# Side-chain swaps in a minibinder for a CopG domain protein

The target is a ribbon-helix-helix CopG domain-containing protein from a Nitrososphaerota archaeon.

Target sequence: MSERISFVIPRHLKKSLKELQELTGDDQSTLLRKLVDKGLSEAKMDIAIDRYVKEKASLEQSSVIAGVSLWKFLDEMRSRNVALKYSMADAESEISRAIKRTR

Starting binder: MRRSRFSSSPLGAFLKPGLSAMIASPEETEDGEVEYRIDISRDGKTVLTLQITVKPSEADRVERFIERVQKLAKEMAEAERRQ

The two are predicted to dock like this:
């Protein structure tokens, strides 16, 4: 199912869009579709990270908000230097489990 | 918010041979606790950063945790080399 969206953009953005079309060979509709898809993915990731940092979402909930696997979300946290928050008790529990699992 | 009961164990997933763990400079919080940032690295690249906040009296627990991480990673690396 496809739906139409119409909006006006500043002249400098239209010029940049045309320059990108020349570089990629994509027509305008194809390029805009790709850019919107990428922009939405990035926006969801930004929101997910912010909610995790502000303790408004759990790690798993945040990966769902971002629309990615938990592994992809963890990789993105790493690339952004976002720390994974642990209580001391949870950290001790996880290392104890990891030790048992590897022995 | 804590780790969900249904989530996998993120720390366990990153514990591999050849890891090292290093504390960044701890910072005091407004509540008088100490925030430890622990960088877990492999081949000179950080693969995971943890944040653990404790009372100052619990600093030994953080140190022991880091020692356990480092010991496990070393043992895994030694076992891998013998294979």
């Amino acid at each position: 199912m496809s739906e139409r969206i119409s909006f006006v953009i500043p002249r400098h953005l239209k010029k940049s869009l045309k320059e990108l079309q020349e570089l990629t060979g994509d027509d305008q509709s194809t390029l805009l579709r790709k850019l919107v898809d990428k922009g939405l993915s990035e926006a969801k990731m930004d929101i997910a990270i912010d909610r995790y940092v502000k303790e408004k979402a759990s790690l798993e909930q945040s990966s769902v908000i971002a629309g990615v696997s938990l592994w992809k979300f963890l990789d993105e946290m790493r690339s952004r230097n976002v720390a994974l928050k642990y209580s001391m008790a949870d950290a001790e529990s996880e290392i104890s489990r990891a030790i048992k699992r590897t022995r | 918010m804590r780790r969900s009961r249904f989530s996998s164990s993120p720390l366990g997933a990153f514990l591999k041979p050849g890891l090292s763990a290093m504390i960044a400079s701890p910072e005091e919080t407004e509540d008088g606790e100490v925030e430890y940032r622990i960088d877990i690295s492999r081949d000179g690249k950080t693969v995971l950063t943890l944040q653990i906040t404790v009372k100052p009296s619990e600093a030994d627990r953080v140190e022991r945790f880091i020692e356990r991480v480092q010991k496990l990673a070393k043992e895994m690396a030694e076992a891998e080399r013998r294979q």

All structures and outcomes here are computed from predicted models of the interface, not measured.

## Design 1: M1→S + F6→A

Q: What does shrinking two early binder residues, M1→S + F6→A, do?

A: Computed binding stays level. Position 1 has no stable target contact either way, and alanine gives up only F6's faint touch on target E60. The starting binder remains the incumbent, the best so far.

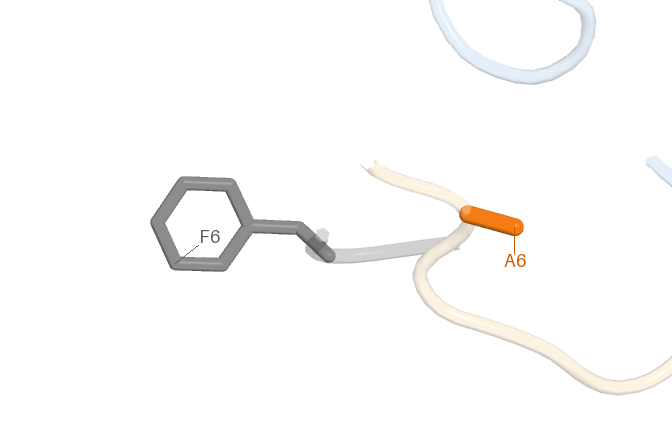
F6→A, with no target residue near enough to draw; close-ups show old side chains in gray, new ones in orange and target residues in blue. These views use one predicted model apiece and draw its polar contacts as dashes; the discussion ignores those that don't recur across predictions.

## Design 2: M1→Y + S8→L

Q: How about larger side chains, M1→Y + S8→L?

A: The design ranks about the same and is set aside. Binder Y1 finds no lasting partner, and L8, in the first helix, only grazes target L70.

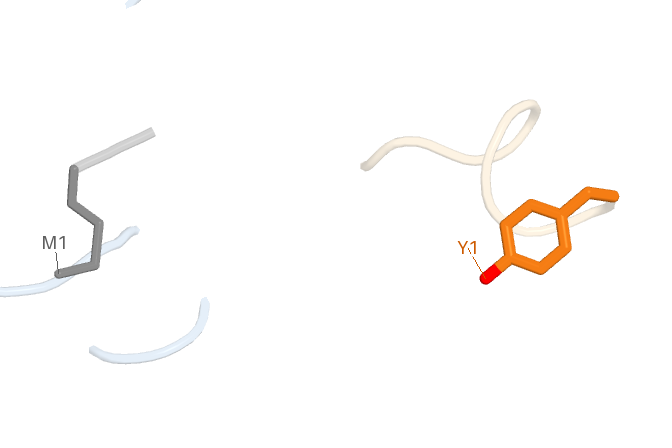
M1→Y, with no target residue close enough to show.

## Design 3: I52→M + V54→I

Q: What follows from I52→M + V54→I in the binder's fourth strand?

A: It underperforms in silico and is dropped. Both original residues rest against target M88. The replacements still do, and M52 also reaches target Y86 and A91. These contacts don't explain the decline, though the larger side chains may fit less comfortably.

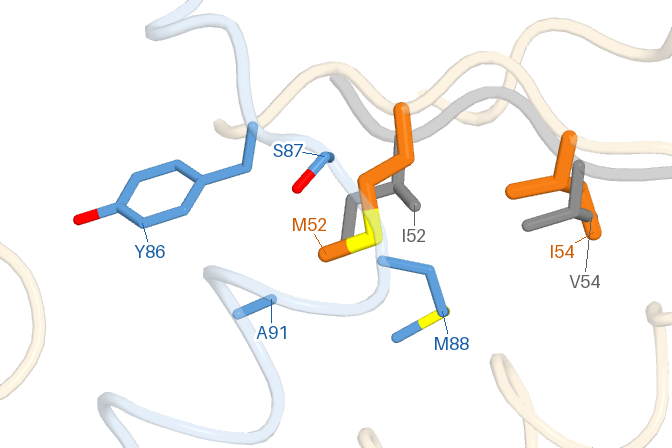
I52→M + V54→I beside target Y86, M88 and A91.

## Design 4: Q51→N + F65→V

Q: How does the binder take Q51→N + F65→V, in its fourth strand and second helix?

A: It ranks far worse, and no reliable pose emerges. In the incumbent, which stays, Q51 forms backbone hydrogen bonds with target L84 and Y86 and leans on K85, while F65 covers target M88, A91 and I95. Valine may be too small for that hydrophobic patch, but either swap could be responsible.

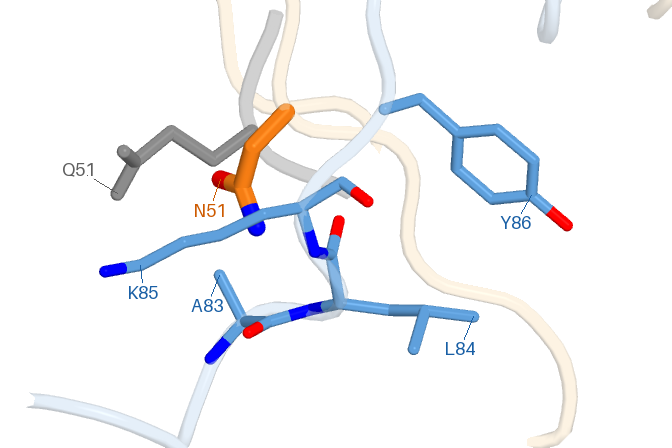
Q51→N laid onto the incumbent's pose, near target L84, K85 and Y86.

## Design 5: M1→S

Q: What does M1→S do alone?

A: Computed binding holds steady, so the incumbent stands. Neither side chain at the binder's tip engages the target consistently.

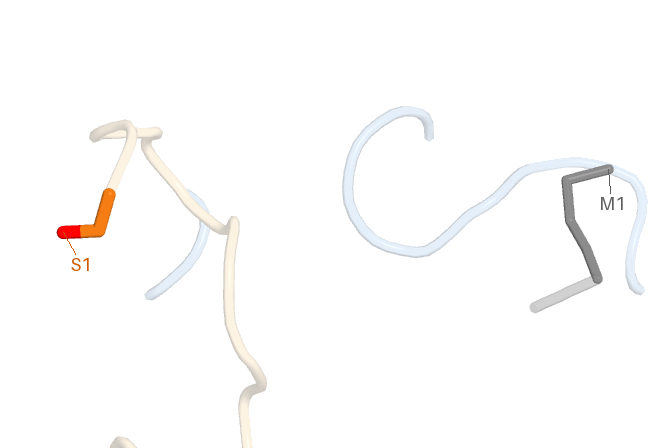
M1→S, with no target residue in drawing range.

## Design 6: S9→A + G12→Y

Q: What comes of S9→A + G12→Y in the binder's first helix?

A: The ranking hardly moves, and neither swap is kept. Alanine cannot make S9's hydrogen bond to target E94, and binder L48 loses target L84. Tyrosine turns G12's marginal contacts into packing against target A98 and R101, so gains and losses may cancel.

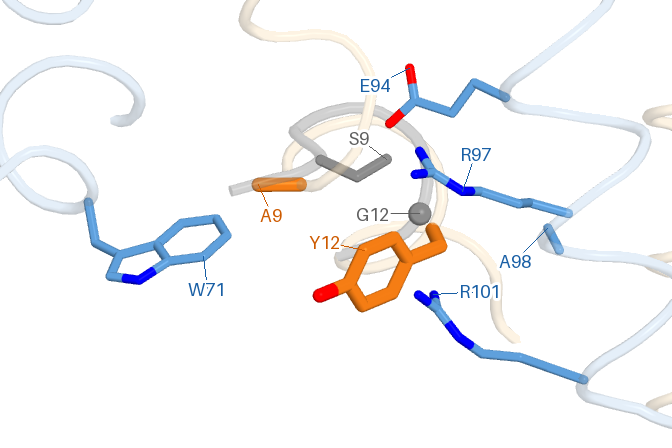
S9→A + G12→Y near target E94, A98 and R101.

## Design 7: R2→Y + L48→E

Q: Where does R2→Y + L48→E leave the binder?

A: Computed binding goes down sharply, the pose becomes uncertain, and the pair is discarded. In the incumbent, R2 merely brushes target D90, whereas L48, in the fourth strand, sits against target L84. Putting a charge into that hydrophobic contact is the likelier cause, though it is not tested alone.

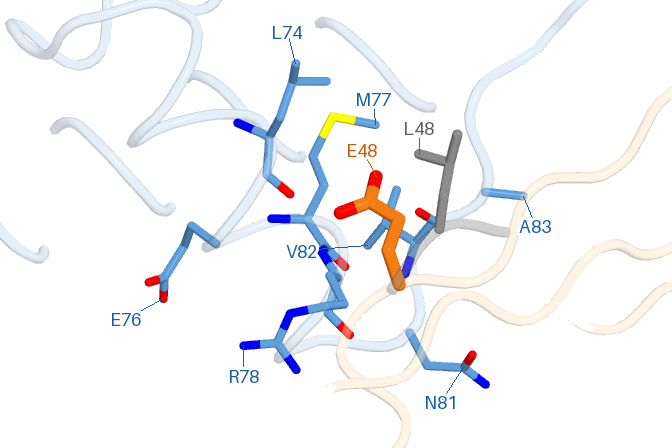
L48→E laid onto the incumbent's pose, near target L74, M77 and R78.

## Design 8: T53→W

Q: What happens with a bulky ring on the fourth strand, T53→W?

A: The design ranks worse and is not retained. Threonine skims target Y86; tryptophan lies against target K85. Binder Q51 and R68 gain target A83 and I99, but binder F14 loses target W71, and binder K71 approaches the similarly charged target R103. The ring may be shifting the whole binder.

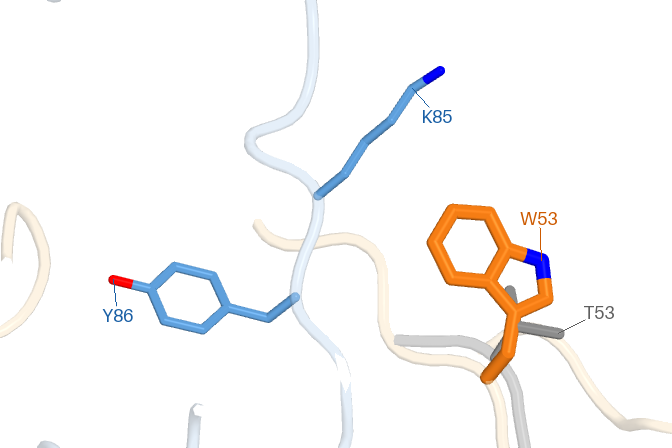
T53→W beside target K85 and Y86.

## Design 9: R3→K + F6→R

Q: And R3→K + F6→R, near the binder's N-terminus?

A: It ties with the incumbent in silico and is left behind. Position 3 has no steady partner with either residue. Arginine at 6 loses the slight contact with target E60, despite their opposite charges.

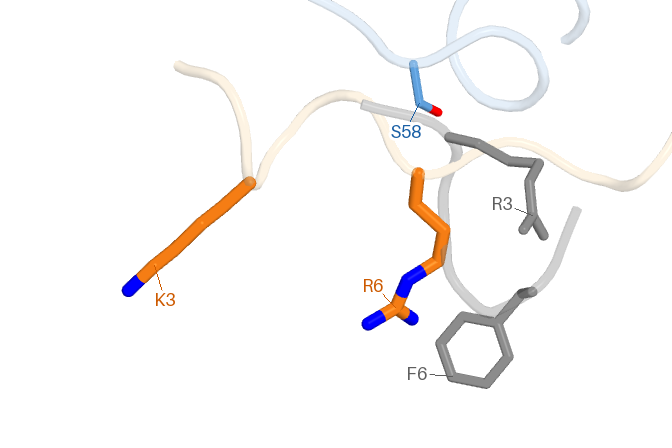
R3→K + F6→R, with target S58.

## Design 10: L50→M + L72→F

Q: How do two hydrophobic exchanges, L50→M + L72→F, fare?

A: Computed binding is much the same, so the incumbent holds. Binder F72 adds target I95 to leucine's partners A98, I99 and T102, and binder L11 also gains I95. Against that, M50 keeps target Y86 but loses L84, while binder P10, L11 and M76 each give up a contact. It looks like an even trade.

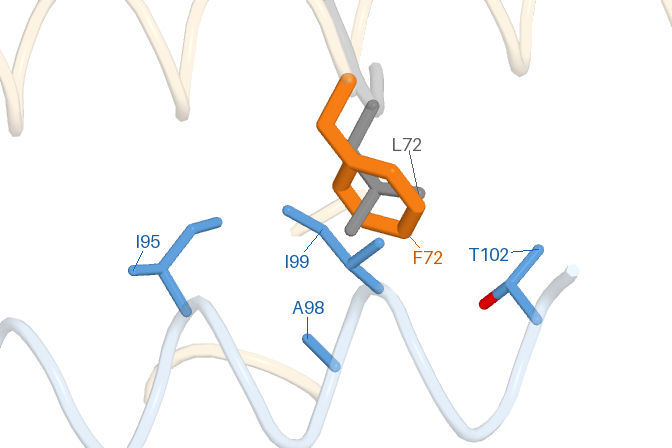
L72→F against target I95, A98, I99 and T102.

## Design 11: S9→R + P10→I

Q: What does S9→R + P10→I do in the first helix?

A: Computed binding goes up, and this becomes the incumbent. Proline met target L84; isoleucine meets both L84 and L74. Binder R9 hydrogen-bonds to target E94 through the backbone, replacing serine's bond, and binder G12 gains a backbone bond to E94 too. Fuller hydrophobic packing and a backbone freed of proline's ring may help, but neither swap can claim the credit alone.

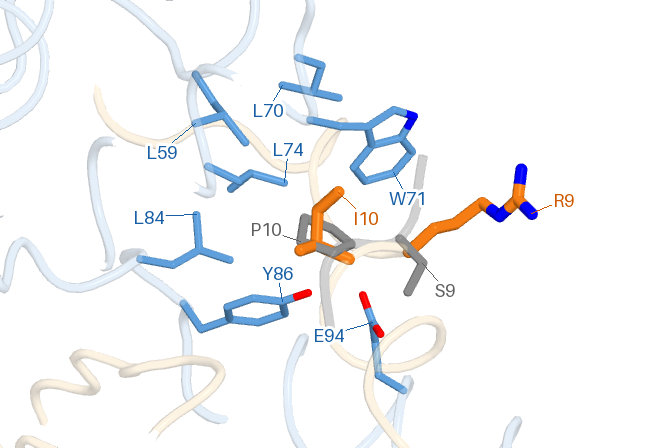
S9→R + P10→I among target L74, L84, Y86 and E94.

## Design 12: R68→L

Q: What is the effect of removing a charge from the second helix with R68→L?

A: It outperforms the incumbent in silico and takes its place. Arginine lay against target I95 and hydrogen-bonded to S96; leucine drops that bond and contacts both I95 and I99. Binder L11 and L15 gain target A91 and I95, although binder L72 loses target T102. This nonpolar face of the target helix seems to suit a hydrophobic partner better.

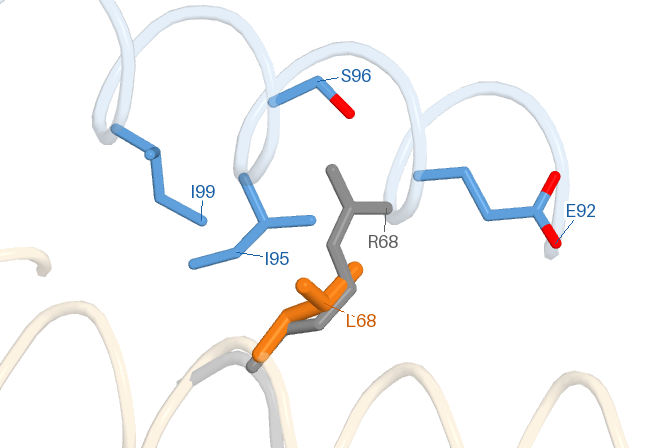
R68→L beside target I95, S96 and I99.

## Design 13: D43→E + L72→F

Q: With R9, I10 and L68 in place, what about D43→E + L72→F?

A: The design ranks alongside the incumbent and is not adopted. Binder loop position 43 makes no stable target contact. F72 and binder M76 pick up target T102, but binder I10 loses target W71, which it contacts in the incumbent.

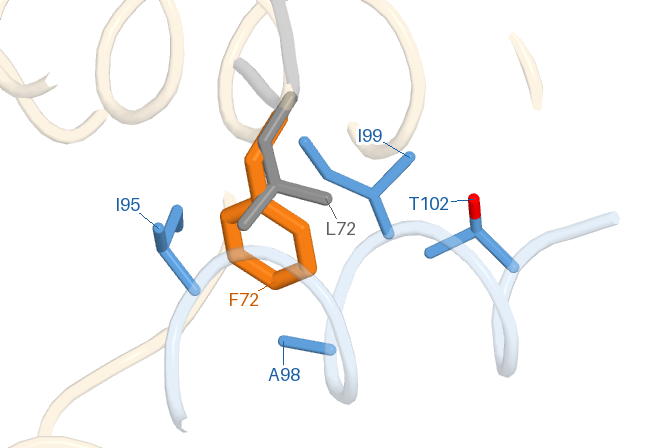
L72→F near target I95, A98, I99 and T102.

## Design 14: M1→S + S8→A

Q: What results from M1→S + S8→A?

A: Computed binding is essentially unchanged, as is the incumbent. Position 1 again finds no partner. Binder A8 keeps serine's backbone hydrogen bond to target Y86 and adds contact with D90, while binder L11 and G12 lose their backbone bonds to target E94.

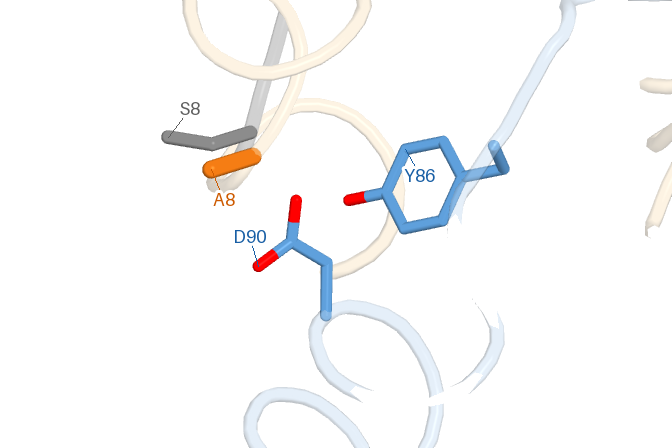
S8→A beside target Y86 and D90.

## Design 15: R3→A

Q: How does trimming the binder's opening loop with R3→A play out?

A: In silico it is a draw, so R3 stays. Neither residue settles against the target. Binder I10 loses target W71 without evident cost.

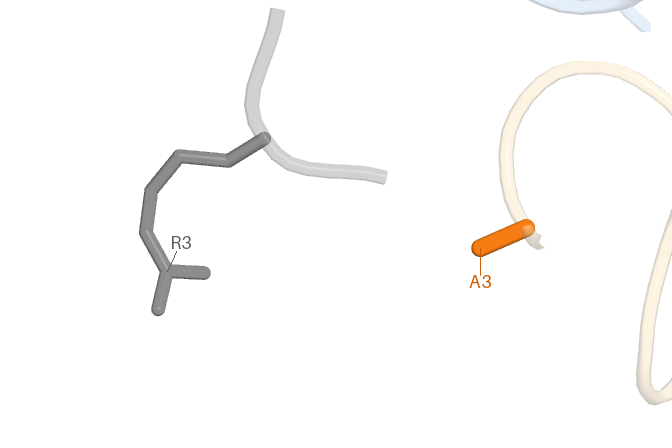
R3→A, with no target residue near enough to appear.

## Design 16: S7→Q

Q: What about a longer polar residue in the first helix, S7→Q?

A: It ranks about equally and is passed over. Serine scarcely reaches target Y86, while glutamine rests on target L59. Binder R9 gains a salt bridge to target E94, perhaps offset as binder L11 loses its backbone bond to E94 and I10 leaves target W71.

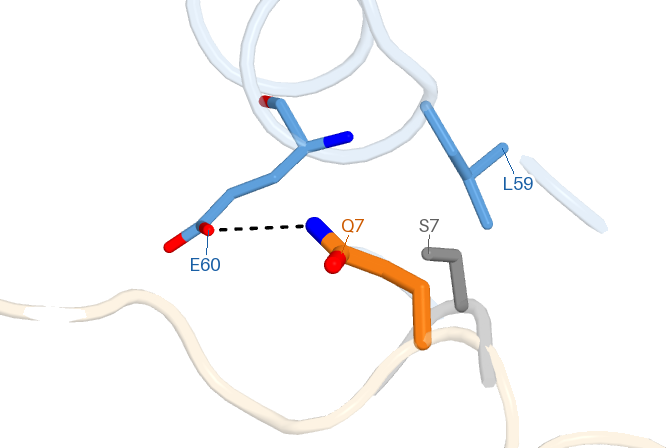
S7→Q near target L59 and E60.

## Design 17: R9→F + Q51→D

Q: How does R9→F + Q51→D compare?

A: It underperforms badly in silico and is rejected. Locally, both swaps look attractive. Binder R9 sat near the positive target R97, whereas F9 nestles against target L70, W71 and L74. D51 keeps the strand's backbone bonds and adds a salt bridge to target K85.

Yet binder I10, L11 and G12 lose target W71, A91 and E94, respectively. The first helix may be displaced, or aspartate may suit the strand poorly; the contacts don't settle it.

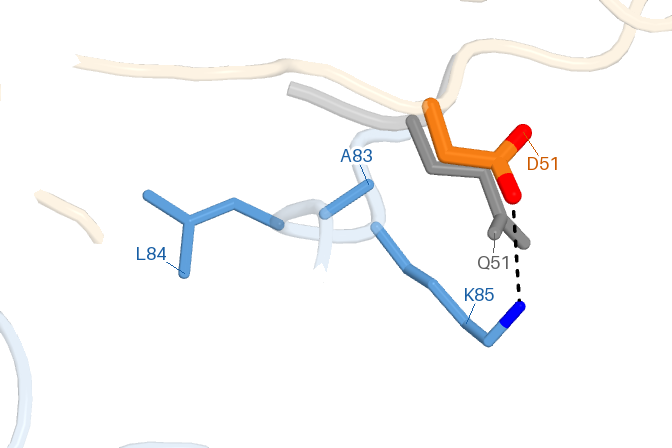
Q51→D beside target A83, L84 and K85.

## Design 18: L72→F

Q: What does L72→F do by itself?

A: Computed binding stays flat, and leucine is retained. The ring adds target T102, binder R5 forms a salt bridge with target E55, and binder F6 meets target K85 and S87. Binder I10 loses target W71. More contacts again bring no better ranking.

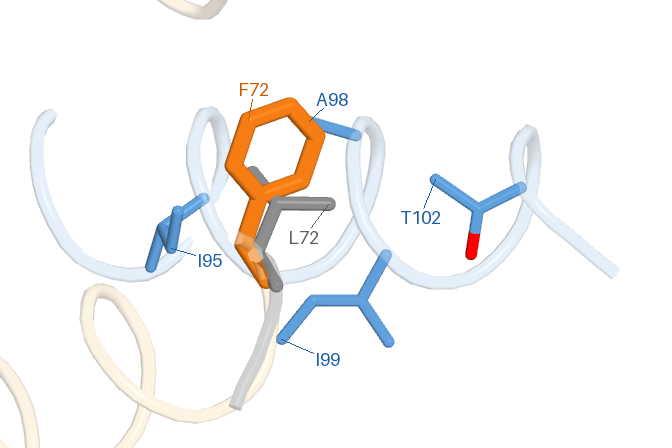
L72→F alone, against target I95, A98, I99 and T102.

## What the target wants

The best overall is design 12, carrying S9→R + P10→I + R68→L. It ranks better than the start and has a confidently predicted interface.

Final binder: MRRSRFSSRILGAFLKPGLSAMIASPEETEDGEVEYRIDISRDGKTVLTLQITVKPSEADRVERFIELVQKLAKEMAEAERRQ

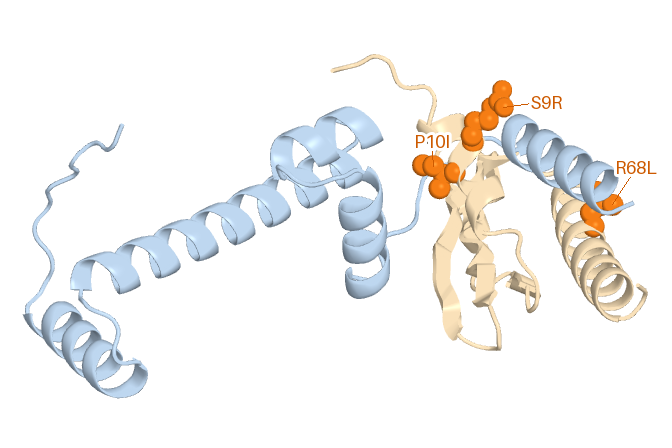
The final complex, with the target pale blue, the binder pale orange and side chains that differ from the start as orange spheres.

The predictions favor hydrophobic residues along the target's last helix: binder F65, L68, V69 and L72 together cover target M88, A91, I95, A98 and I99. Leucine is preferred to arginine at 68, while 72 accepts leucine or phenylalanine. Binder R61 and E75 flank this patch with salt bridges to target E92 and R103.

In the binder's first helix, the models favor R9 together with I10, whose hydrophobic side chain meets target W71, L74 and L84. Binder F14 also covers W71, and L11 and G12 make backbone bonds to target E94.

The binder's fourth strand pairs with target L84 and Y86 through the backbone of T49 and Q51, supported by nonpolar L48, L50, I52 and V54. The predictions argue against tryptophan at 53 and against enlarging 52 and 54 together. They also favor keeping R9, L48, Q51 and F65, although the large losses involving them all come from paired swaps. The other changes tried among the binder's first eight residues offer no predicted gain.